# A nanobody against the transcriptional regulator TrmB

The target was the sugar-specific transcriptional regulator TrmB from Halobacteria, possibly a single domain of it: MQRPIQSNSPSGTGLSTMPADLESPRAKLVYLYLSTQGDASITDLQNGLEMKKLSLYSILGTLRERGLVDQDAERYRIA

The starting binder was a nanobody (VHH): DVQLQASGGGSVQAGGSLRLSCVASQNLLNFIVLGWYRQVPGSQRERVALILQDVTDYAGSVEGRFTISRDNAKNSIYLQMNNLKPEDSAVYYCRAGGPVSYWGQGTQVTVSS

Structure prediction before any mutation:
């Protein structure tokens, strides 16, 4: 259920809906942070969430493999 | 201008409980992430707990003992600390942020054996 600049749905939402099957609290935090801020670099995520880069790369890799996040160089966004 | 006022610290014996409170000068919905951090003299400040929407995350050393929560109507963030240990002694700081972080002044927690 999505429209671009979307404000969708039952009442118009401004945030992307996080998939119900994300299991890790930290993966959920990364996903929600991106959905709220929009496009973000690895450094933005590290500073915003205070997670180590190694952990962020692992989480982002998993999110990308699942098609939930797109990556362009060091910038990430919700797919 | 954003101000955060932390309170609720104090002295307690090991095994005891404390509840920290942090009142923001603005609606909590104006921030992306909210959290509690702690620092002992001579060490870097460490993350204790974060909350973003309904999702929480905890440092491993406090998981199962500490609970972060918030009350948007009171612009307040809380940290319930149970089964306190001497190694939990620190100044605790609340944080509200995203691209920019705002910090409270801190509240001292001291746990004696």
């Amino acid at each position: 259920m999505q429209r671009p600049i979307q404000s969708n749905s039952p009442s118009g939402t401004g945030l992307s809906t996080m998939p119900a099957d994300l299991e890790s609290p930290r993966a959920k935090l990364v996903y929600l942070y991106l959905s709220t801020q929009g496009d973000a670099s690895i450094t933005d995520l590290q500073n915003g969430l205070e997670m180590k880069k190694l952990s962020l790369y692992s989480i982002l890799g998993t999110l990308r493999e699942r098609g939930l996040v797109d990556q362009d160089a060091e910038r990430y966004r919700i797919a | 201008d954003v101000q955060l006022q932390a309170s609720g610290g104090g002295s307690v014996q090991a095994g005891g409980s404390l509840r920290l409170s942090c009142v923001a000068s603005q609606n909590l919905l104006n921030f992306i992430v909210l959290g509690w951090y702690r620092q002992v003299p001579g060490s870097q400040r460490e993350r204790v707990a974060l909350i973003l929407q309904d999702v929480t995350d905890y440092a491993g050393s406090v998981e199962g003992r500490f609970t972060i929560s918030r009350d948007n109507a009171k612009n307040s963030i809380y940290l319930q600390m149970n089964n306190l240990k001497p190694e939990d002694s620190a100044v605790y700081y609340c944080r509200a942020g995203g691209p920019v972080s705002y910090w409270g002044q801190g509240t001292q927690v001291t746990v004696s054996s």

The site was largely helical. At one end, binder Leu52, Val55 and Asp57, from the second antigen-binding loop (CDR2), covered target Pro25, Lys28, Leu29, Leu32 and Tyr33. Beside them, binder Ile32 from CDR1 lay against target Tyr33, Thr36 and Gln37. At the more polar end, CDR3 and the framework met target Asn47, Gly48 and Glu50.

All structures and binding effects described here were computed, not measured. Each variant was made from, and compared with, the best design so far, called the reference. Numbering is sequential along each chain and follows no antibody scheme.

1. Ile32→Thr in CDR1 with Asp57→Tyr in CDR2 was strongly disfavored by the calculation. The isoleucine had rested on target Tyr33, Thr36 and Gln37, and the aspartate on target Pro25 and Leu29. The variant could not be placed reliably, so its contacts were unknown. Threonine may have offered too little nonpolar surface, or tyrosine too much bulk.

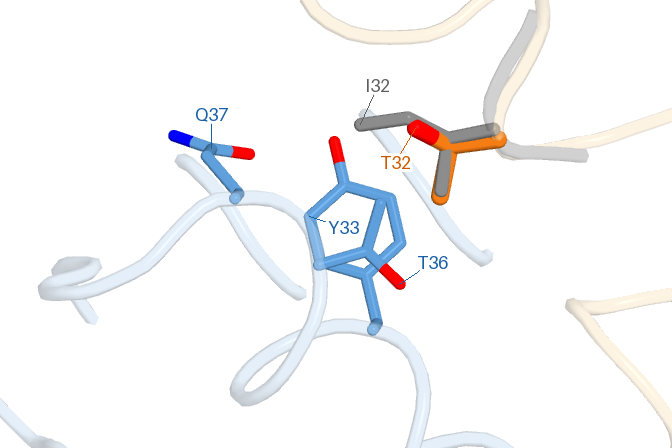
Ile32→Thr is overlaid on the reference pose, with the old side chain gray, the new one orange, and target Tyr33, Thr36 and Gln37 blue. Here and below, any dashes link polar atoms that lie close in one sampled model; the text counts only contacts that most of the models share.

2. Asp57→Glu, paired with Gly98→Arg in CDR3, was heavily disfavored. Binder Asp57 had sat against target Pro25 and Leu29, while the glycine's backbone had hydrogen-bonded to target Tyr33. No dependable pose emerged. Glutamate kept the charge but added length, and arginine put a long, charged chain where the loop may have needed compactness.

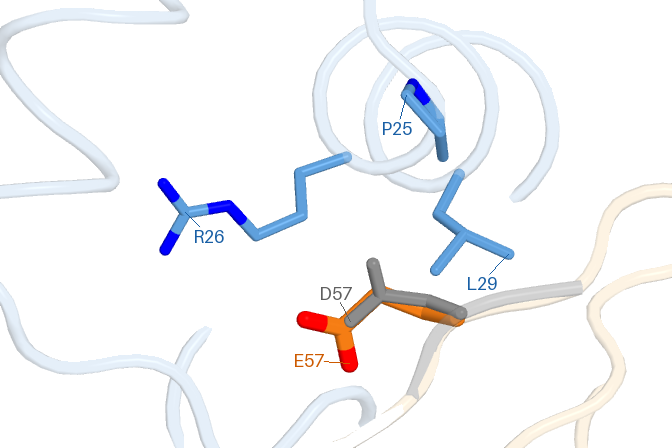
Asp57→Glu is overlaid on the reference pose near target Pro25, Arg26 and Leu29.

3. Ile32→Val together with Leu52→Phe in CDR2 was disfavored. Both original side chains had touched target Tyr33, and the leucine had also met target Leu29 and Leu32. Although both replacements were hydrophobic, the binder's placement became uncertain, suggesting that shape mattered here as well as nonpolar character.

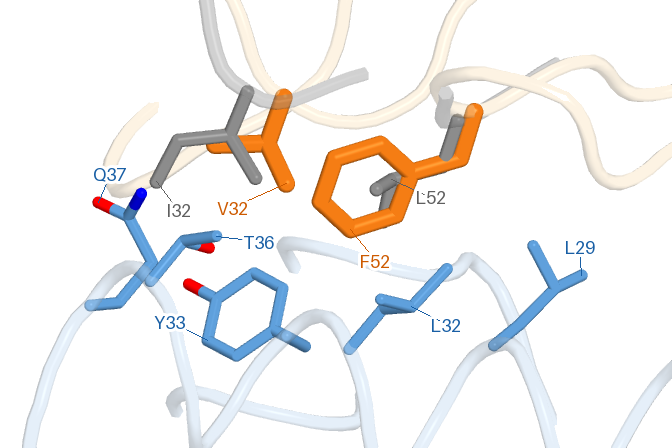
Leu52→Phe and Ile32→Val appear with target Leu29, Leu32, Tyr33, Thr36 and Gln37.

4. The next variant combined Ile32→Ala with Thr56→Ile in CDR2, and the calculation disfavored it. The threonine had only grazed target Pro25, whereas alanine removed most of a side chain lying on target Tyr33, Thr36 and Gln37. Lost packing was a plausible cause, but there was no trustworthy pose to check.

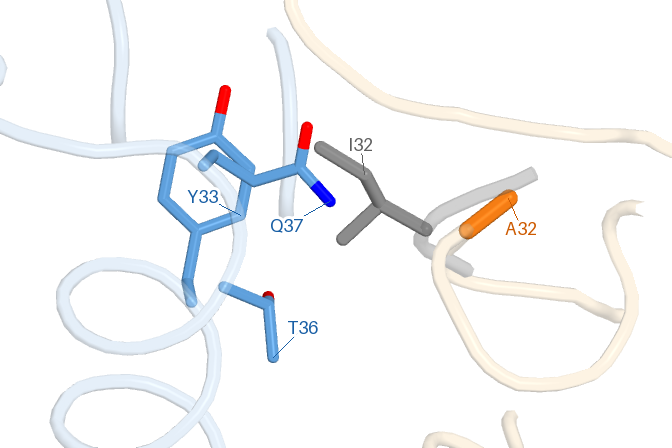
Ile32→Ala is shown beside target Tyr33, Thr36 and Gln37.

5. Val55→Tyr in CDR2 with Ser101→Asn in CDR3 was favored, and both changes entered the reference. Tyrosine met the same target residues as valine, Lys28, Leu29 and Leu32, perhaps covering them more fully with its ring. Asparagine hydrogen-bonded to the backbone of target Asn47, where the shorter serine had made no lasting contact. Binder Val33 also gained packing against target Tyr33, and binder Gln53 gained hydrogen bonds to target Ser35 and Thr36. Either change, or both, could have been responsible.

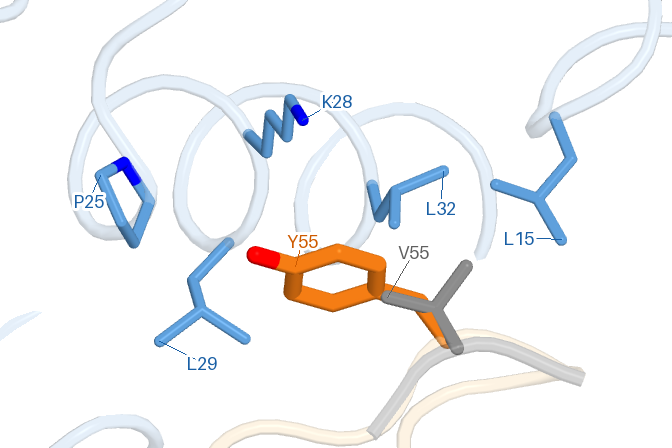
Val55→Tyr is shown near target Lys28, Leu29 and Leu32, with the old binder laid onto the new pose.

6. Tyr55→Val and Asn101→Ser, joined by Val100→Arg in CDR3, were disfavored. Valine still lay on target Lys28, Leu29 and Leu32, but serine only brushed target Asn47, and position 100 had no steady contact before or after. Binder Asp57 gained packing on target Pro25, while binder Arg47 came near the like charge of target Arg26. Binder Val33, Arg45 and Gln53 lost their respective contacts with target Tyr33, Glu50 and Ser35, suggesting a shift across the interface.

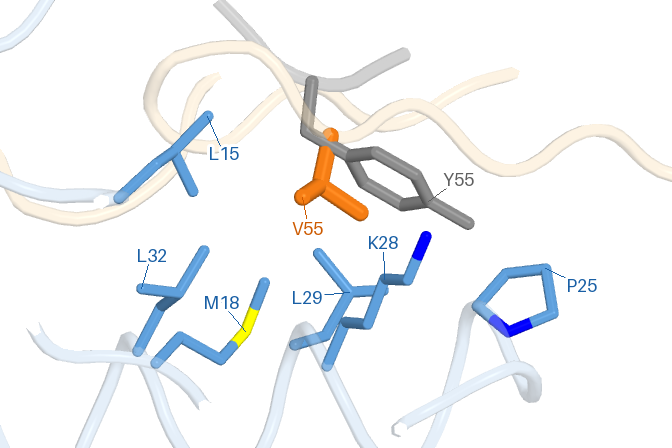
Tyr55→Val appears among target Pro25, Lys28, Leu29 and Leu32.

7. Phe31→Tyr in CDR1 plus Gly98→Tyr was disfavored by a wide margin. The phenylalanine had made no regular contact, and the glycine had lightly touched target Tyr33 and Gly48. The variant had no reliable pose. A large ring at binder position 98 may have crowded the target or distorted CDR3.

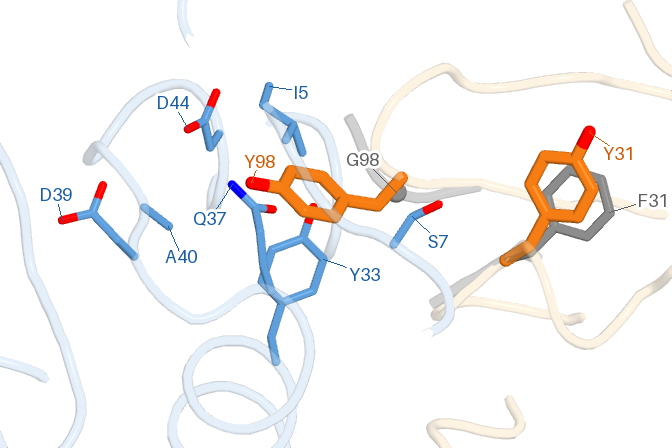
Gly98→Tyr and Phe31→Tyr are overlaid on the reference pose near target Ile5, Tyr33, Gln37 and Asp44.

8. The neighboring CDR1 changes Leu29→Pro and Asn30→Ser were strongly disfavored. Neither binder residue had steadily touched the target, and the variant's placement was uncertain, so contacts offered no explanation. Proline restricts the backbone and might have reshaped the loop carrying binder Ile32.

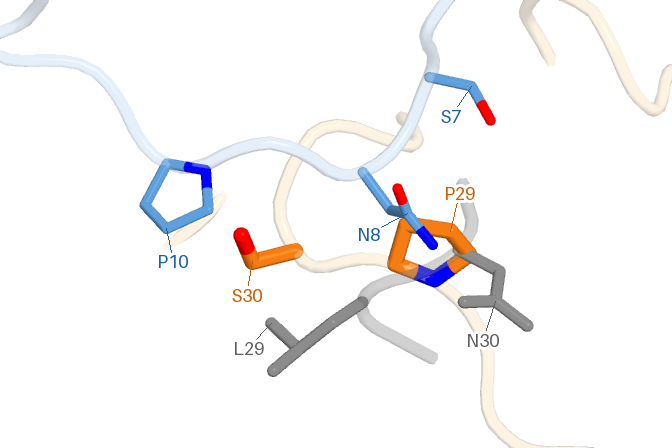
Binder Leu29→Pro and Asn30→Ser are overlaid on the reference pose near target Ser7, Asn8 and Pro10.

9. Leu29→Arg, Thr56→Arg and Val100→Arg, one in each binder CDR, were favored by the calculation and carried forward. None of these positions held a steady target contact before or after, leaving the gain unexplained by the interface. Arginine generally suits exposed surfaces, and the added charge might have acted at a distance.

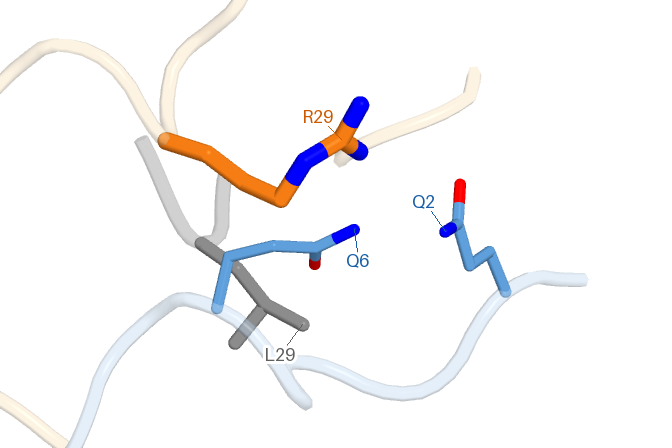
Binder Leu29→Arg is shown with target Gln2 and Gln6.

10. Tyr55→Ser, with Arg95→Thr and Pro99→His in CDR3, was sharply disfavored. The tyrosine had covered target Lys28, Leu29 and Leu32, and the proline had skimmed target Tyr33 and Gln37. The arginine had hydrogen-bonded to the backbone of target Asn47 and Gly48 and leaned on target Glu50. No credible pose remained, possibly because side chains at both ends of the interface had been shortened at once.

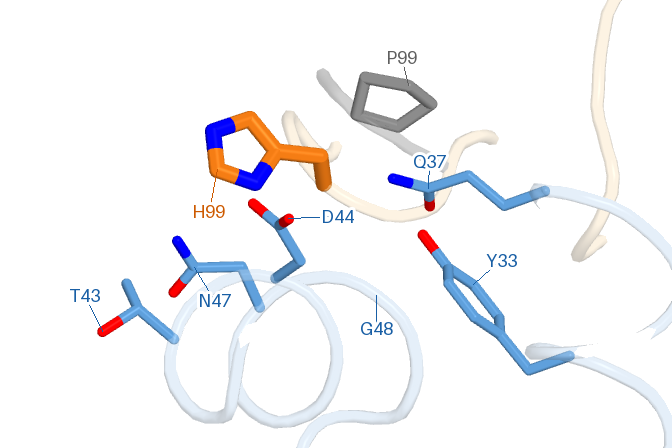
Pro99→His is overlaid on the reference pose near target Tyr33, Gln37, Asp44 and Asn47.

11. When Arg29→Gly, Ile32→Gln and Gly98→Leu were combined, the calculation strongly disfavored the result. The arginine had lacked a steady partner, but the isoleucine's side chain and the glycine's backbone had both engaged target Tyr33. The variant could not be positioned with confidence. Polarity at binder position 32, bulk at 98 or a looser CDR1 could each have contributed.

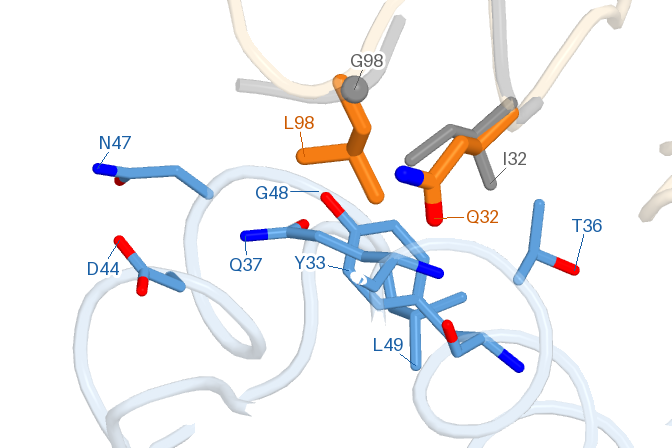
Ile32→Gln and Gly98→Leu are overlaid on the reference pose beside target Tyr33, Thr36, Gln37 and Gly48.

12. Arg29→Gln and Leu34→Phe, both in CDR1, were favored, and this variant became the reference. Neither position steadily touched the target in either design. Elsewhere, binder framework Tyr37 gained a hydrogen bond to target Glu50, while binder Arg47 formed a salt bridge with that glutamate and a hydrogen bond to the backbone of target Leu49. Binder Val33 and Trp103 lost their packing on target Tyr33 and Glu50, respectively. The changes may have acted indirectly, by adjusting how the framework met the target.

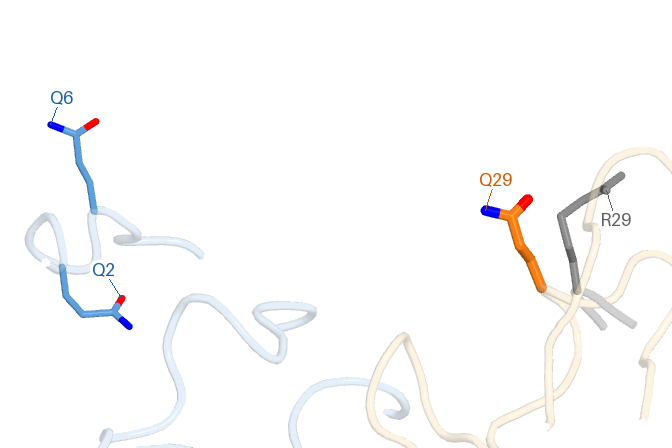
Arg29→Gln is shown with target Gln2 and Gln6.

13. Gln53→His and Asp54→Ile in CDR2, along with Pro99→Tyr, were heavily disfavored. The glutamine had hydrogen-bonded to target Ser35, Thr36 and the backbone of Leu15, while the aspartate and proline had made only glancing contacts. The new pose was unreliable. Histidine may have failed to reproduce the reach and geometry of the glutamine amide, though the other changes could also have disturbed their loops.

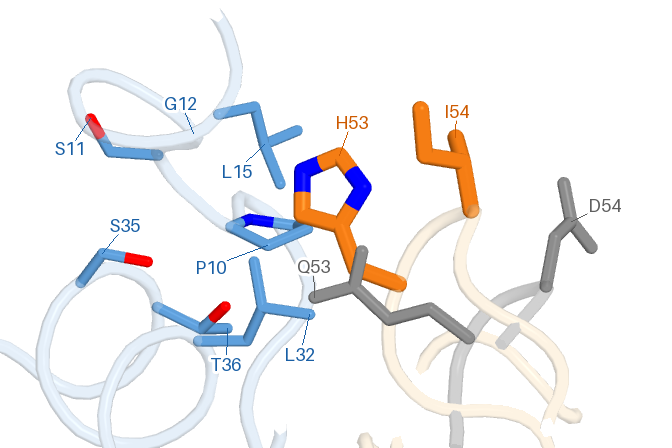
Gln53→His and Asp54→Ile appear with target Leu15, Leu32, Ser35 and Thr36.

14. Tyr55→Val with Asn101→Ser, restoring the starting residues, was strongly disfavored. Valine kept the contacts with target Lys28, Leu29 and Leu32, but serine lost the bond to target Asn47 and merely grazed Glu50. Binder Asp57 gained packing on target Pro25, while binder Tyr37 and Arg47 lost their polar links to the target's Leu49–Glu50 segment. This supported the predicted value of binder Tyr55 and Asn101 as a pair, without separating them.

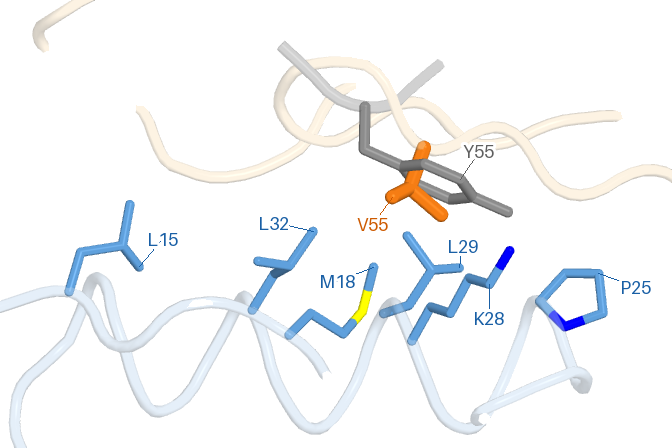
Tyr55→Val is shown with target Leu15, Met18, Lys28, Leu29 and Leu32.

15. Ile32→Asp with Gln53→Leu was disfavored by a large margin. Aspartate put a charge where isoleucine had packed against target Tyr33, Thr36 and Gln37. Leucine's side chain could not supply glutamine's hydrogen bonds to target Leu15, Ser35 and Thr36. Either mismatch could have explained why no convincing pose was found.

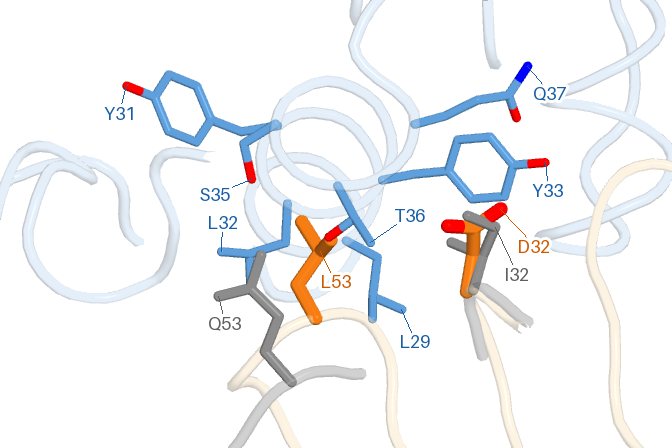
Gln53→Leu and Ile32→Asp are overlaid on the reference pose beside target Tyr33, Ser35, Thr36 and Gln37.

16. Gln53→Glu accompanied Tyr55→Val, and the calculation strongly disfavored the pair. The variant's placement was uncertain. Glutamate resembles glutamine in shape, but its charged side chain cannot donate a hydrogen bond, which the backbone of target Leu15 probably required. Valine also removed the ring over target Lys28, Leu29 and Leu32, so the loss could not be assigned to one change.

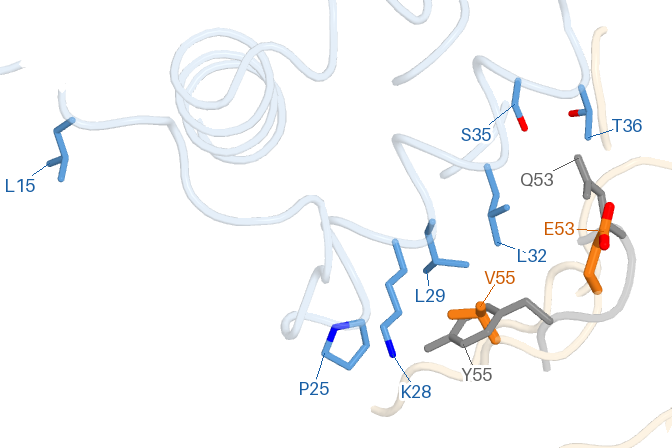
Tyr55→Val and Gln53→Glu appear with target Leu15, Lys28, Leu32, Ser35 and Thr36.

17. Ile32→Leu plus Asn101→Ser was strongly disfavored. Leucine still met target Tyr33, Thr36 and Gln37, and serine here kept the hydrogen bond to the backbone of target Asn47, so local contacts did not explain the result. Farther away, binder Tyr37 and Arg47 lost their polar contacts with target Glu50, and binder Leu52 lost its packing on target Leu29. Modest differences in shape may have altered how the whole binder sat.

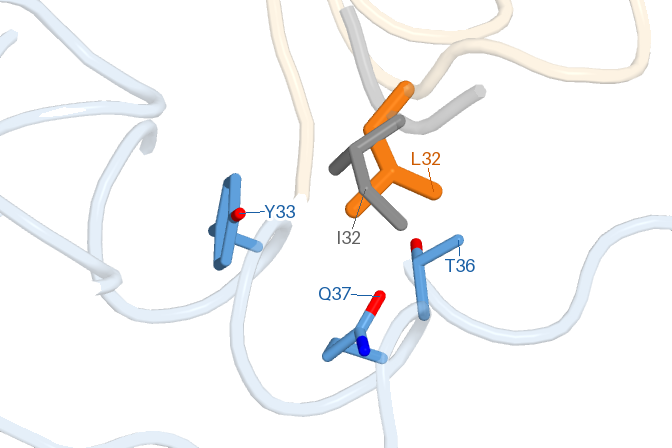
Ile32→Leu is shown beside target Tyr33, Thr36 and Gln37.

18. Leu50→Thr in CDR2 with Arg95→Gln was disfavored. Threonine stayed against target Leu29. The neutral glutamine kept the bond to the backbone of target Gly48 but lost arginine's contacts with target Asn47 and Glu50, including a salt bridge. Binder Tyr37 and Arg47 also lost their polar links. New contacts from binder Val33 to target Gly48, and from binder Asn101 to target Asn47 and Glu50, apparently did not compensate.

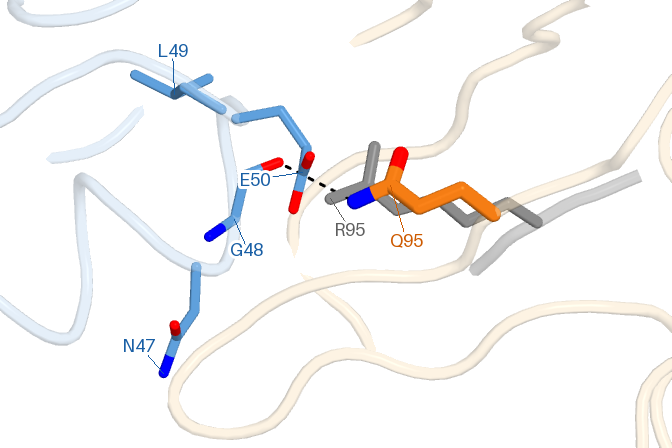
Arg95→Gln appears with target Asn47, Gly48, Leu49 and Glu50.

19. Leu50→Thr, Gly98→Ser and Asn101→Ser were together disfavored by the calculation. Threonine again met target Leu29. Binder Ser98 made backbone hydrogen bonds to target Tyr33 and Gly48, which glycine had only brushed, while binder Ser101 lost the bond to target Asn47. Binder Val33 and Asp57 gained packing on target Leu49 and Pro25, respectively. Those gains may have been outweighed as binder Tyr37 and Arg47 again lost their bonds to the target's Leu49–Glu50 segment.

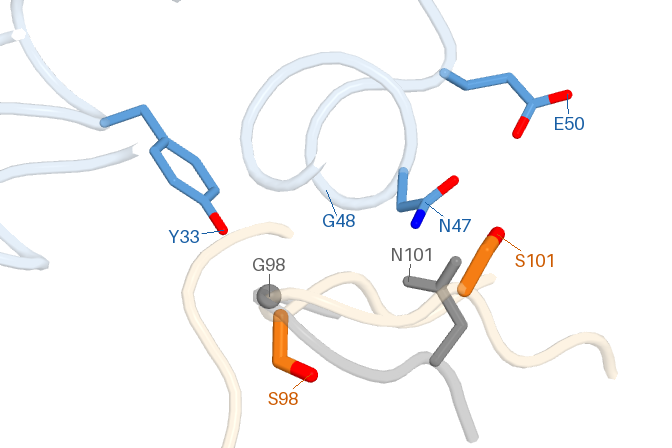
Gly98→Ser and Asn101→Ser are shown with target Tyr33, Asn47, Gly48 and Glu50.

The best design overall was variant 12, which the calculation strongly favored over the start and whose interface was predicted with confidence. It carried the binder changes Leu29→Gln, Leu34→Phe, Val55→Tyr, Thr56→Arg, Val100→Arg and Ser101→Asn.

Its sequence was: DVQLQASGGGSVQAGGSLRLSCVASQNLQNFIVFGWYRQVPGSQRERVALILQDYRDYAGSVEGRFTISRDNAKNSIYLQMNNLKPEDSAVYYCRAGGPRNYWGQGTQVTVSS

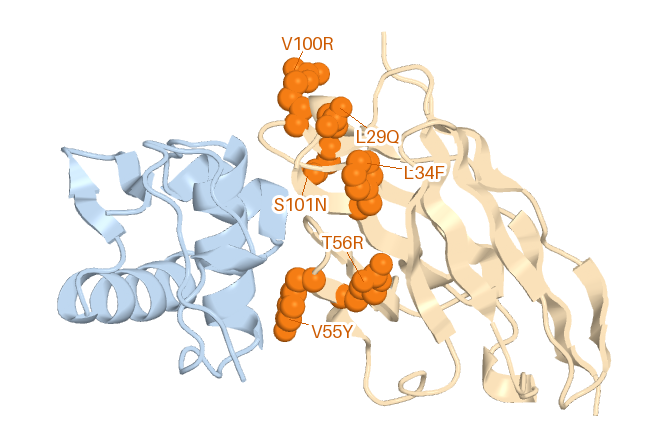
The final complex is shown with the target pale blue, the binder pale orange, and side chains that differ from the start as orange spheres.

Because no change was tested alone, the preferences of single positions remained inferences. Along the target's helical face, the predictions favored well-fitted nonpolar side chains: binder Ile32 against target Tyr33, Thr36 and Gln37, binder Leu50 and Leu52 around target Leu29, and the ring of binder Tyr55 over target Lys28, Leu29 and Leu32. Next to these, they favored a neutral amide, binder Gln53, bonding to target Leu15, Ser35 and Thr36.

At the polar end, the predictions favored hydrogen-bond donors for the target backbone from Asn47 to Leu49, supplied by binder Arg95, Asn101 and Arg47. Those arginines, together with binder Tyr37, also engaged target Glu50.

The calculation disfavored combinations that replaced binder Ile32 or Gln53, shortened Tyr55, Arg95 or Asn101, placed bulky residues at binder positions 98 or 99, or put proline at binder position 29. The designs it favored kept the nonpolar packing and the polar network intact together.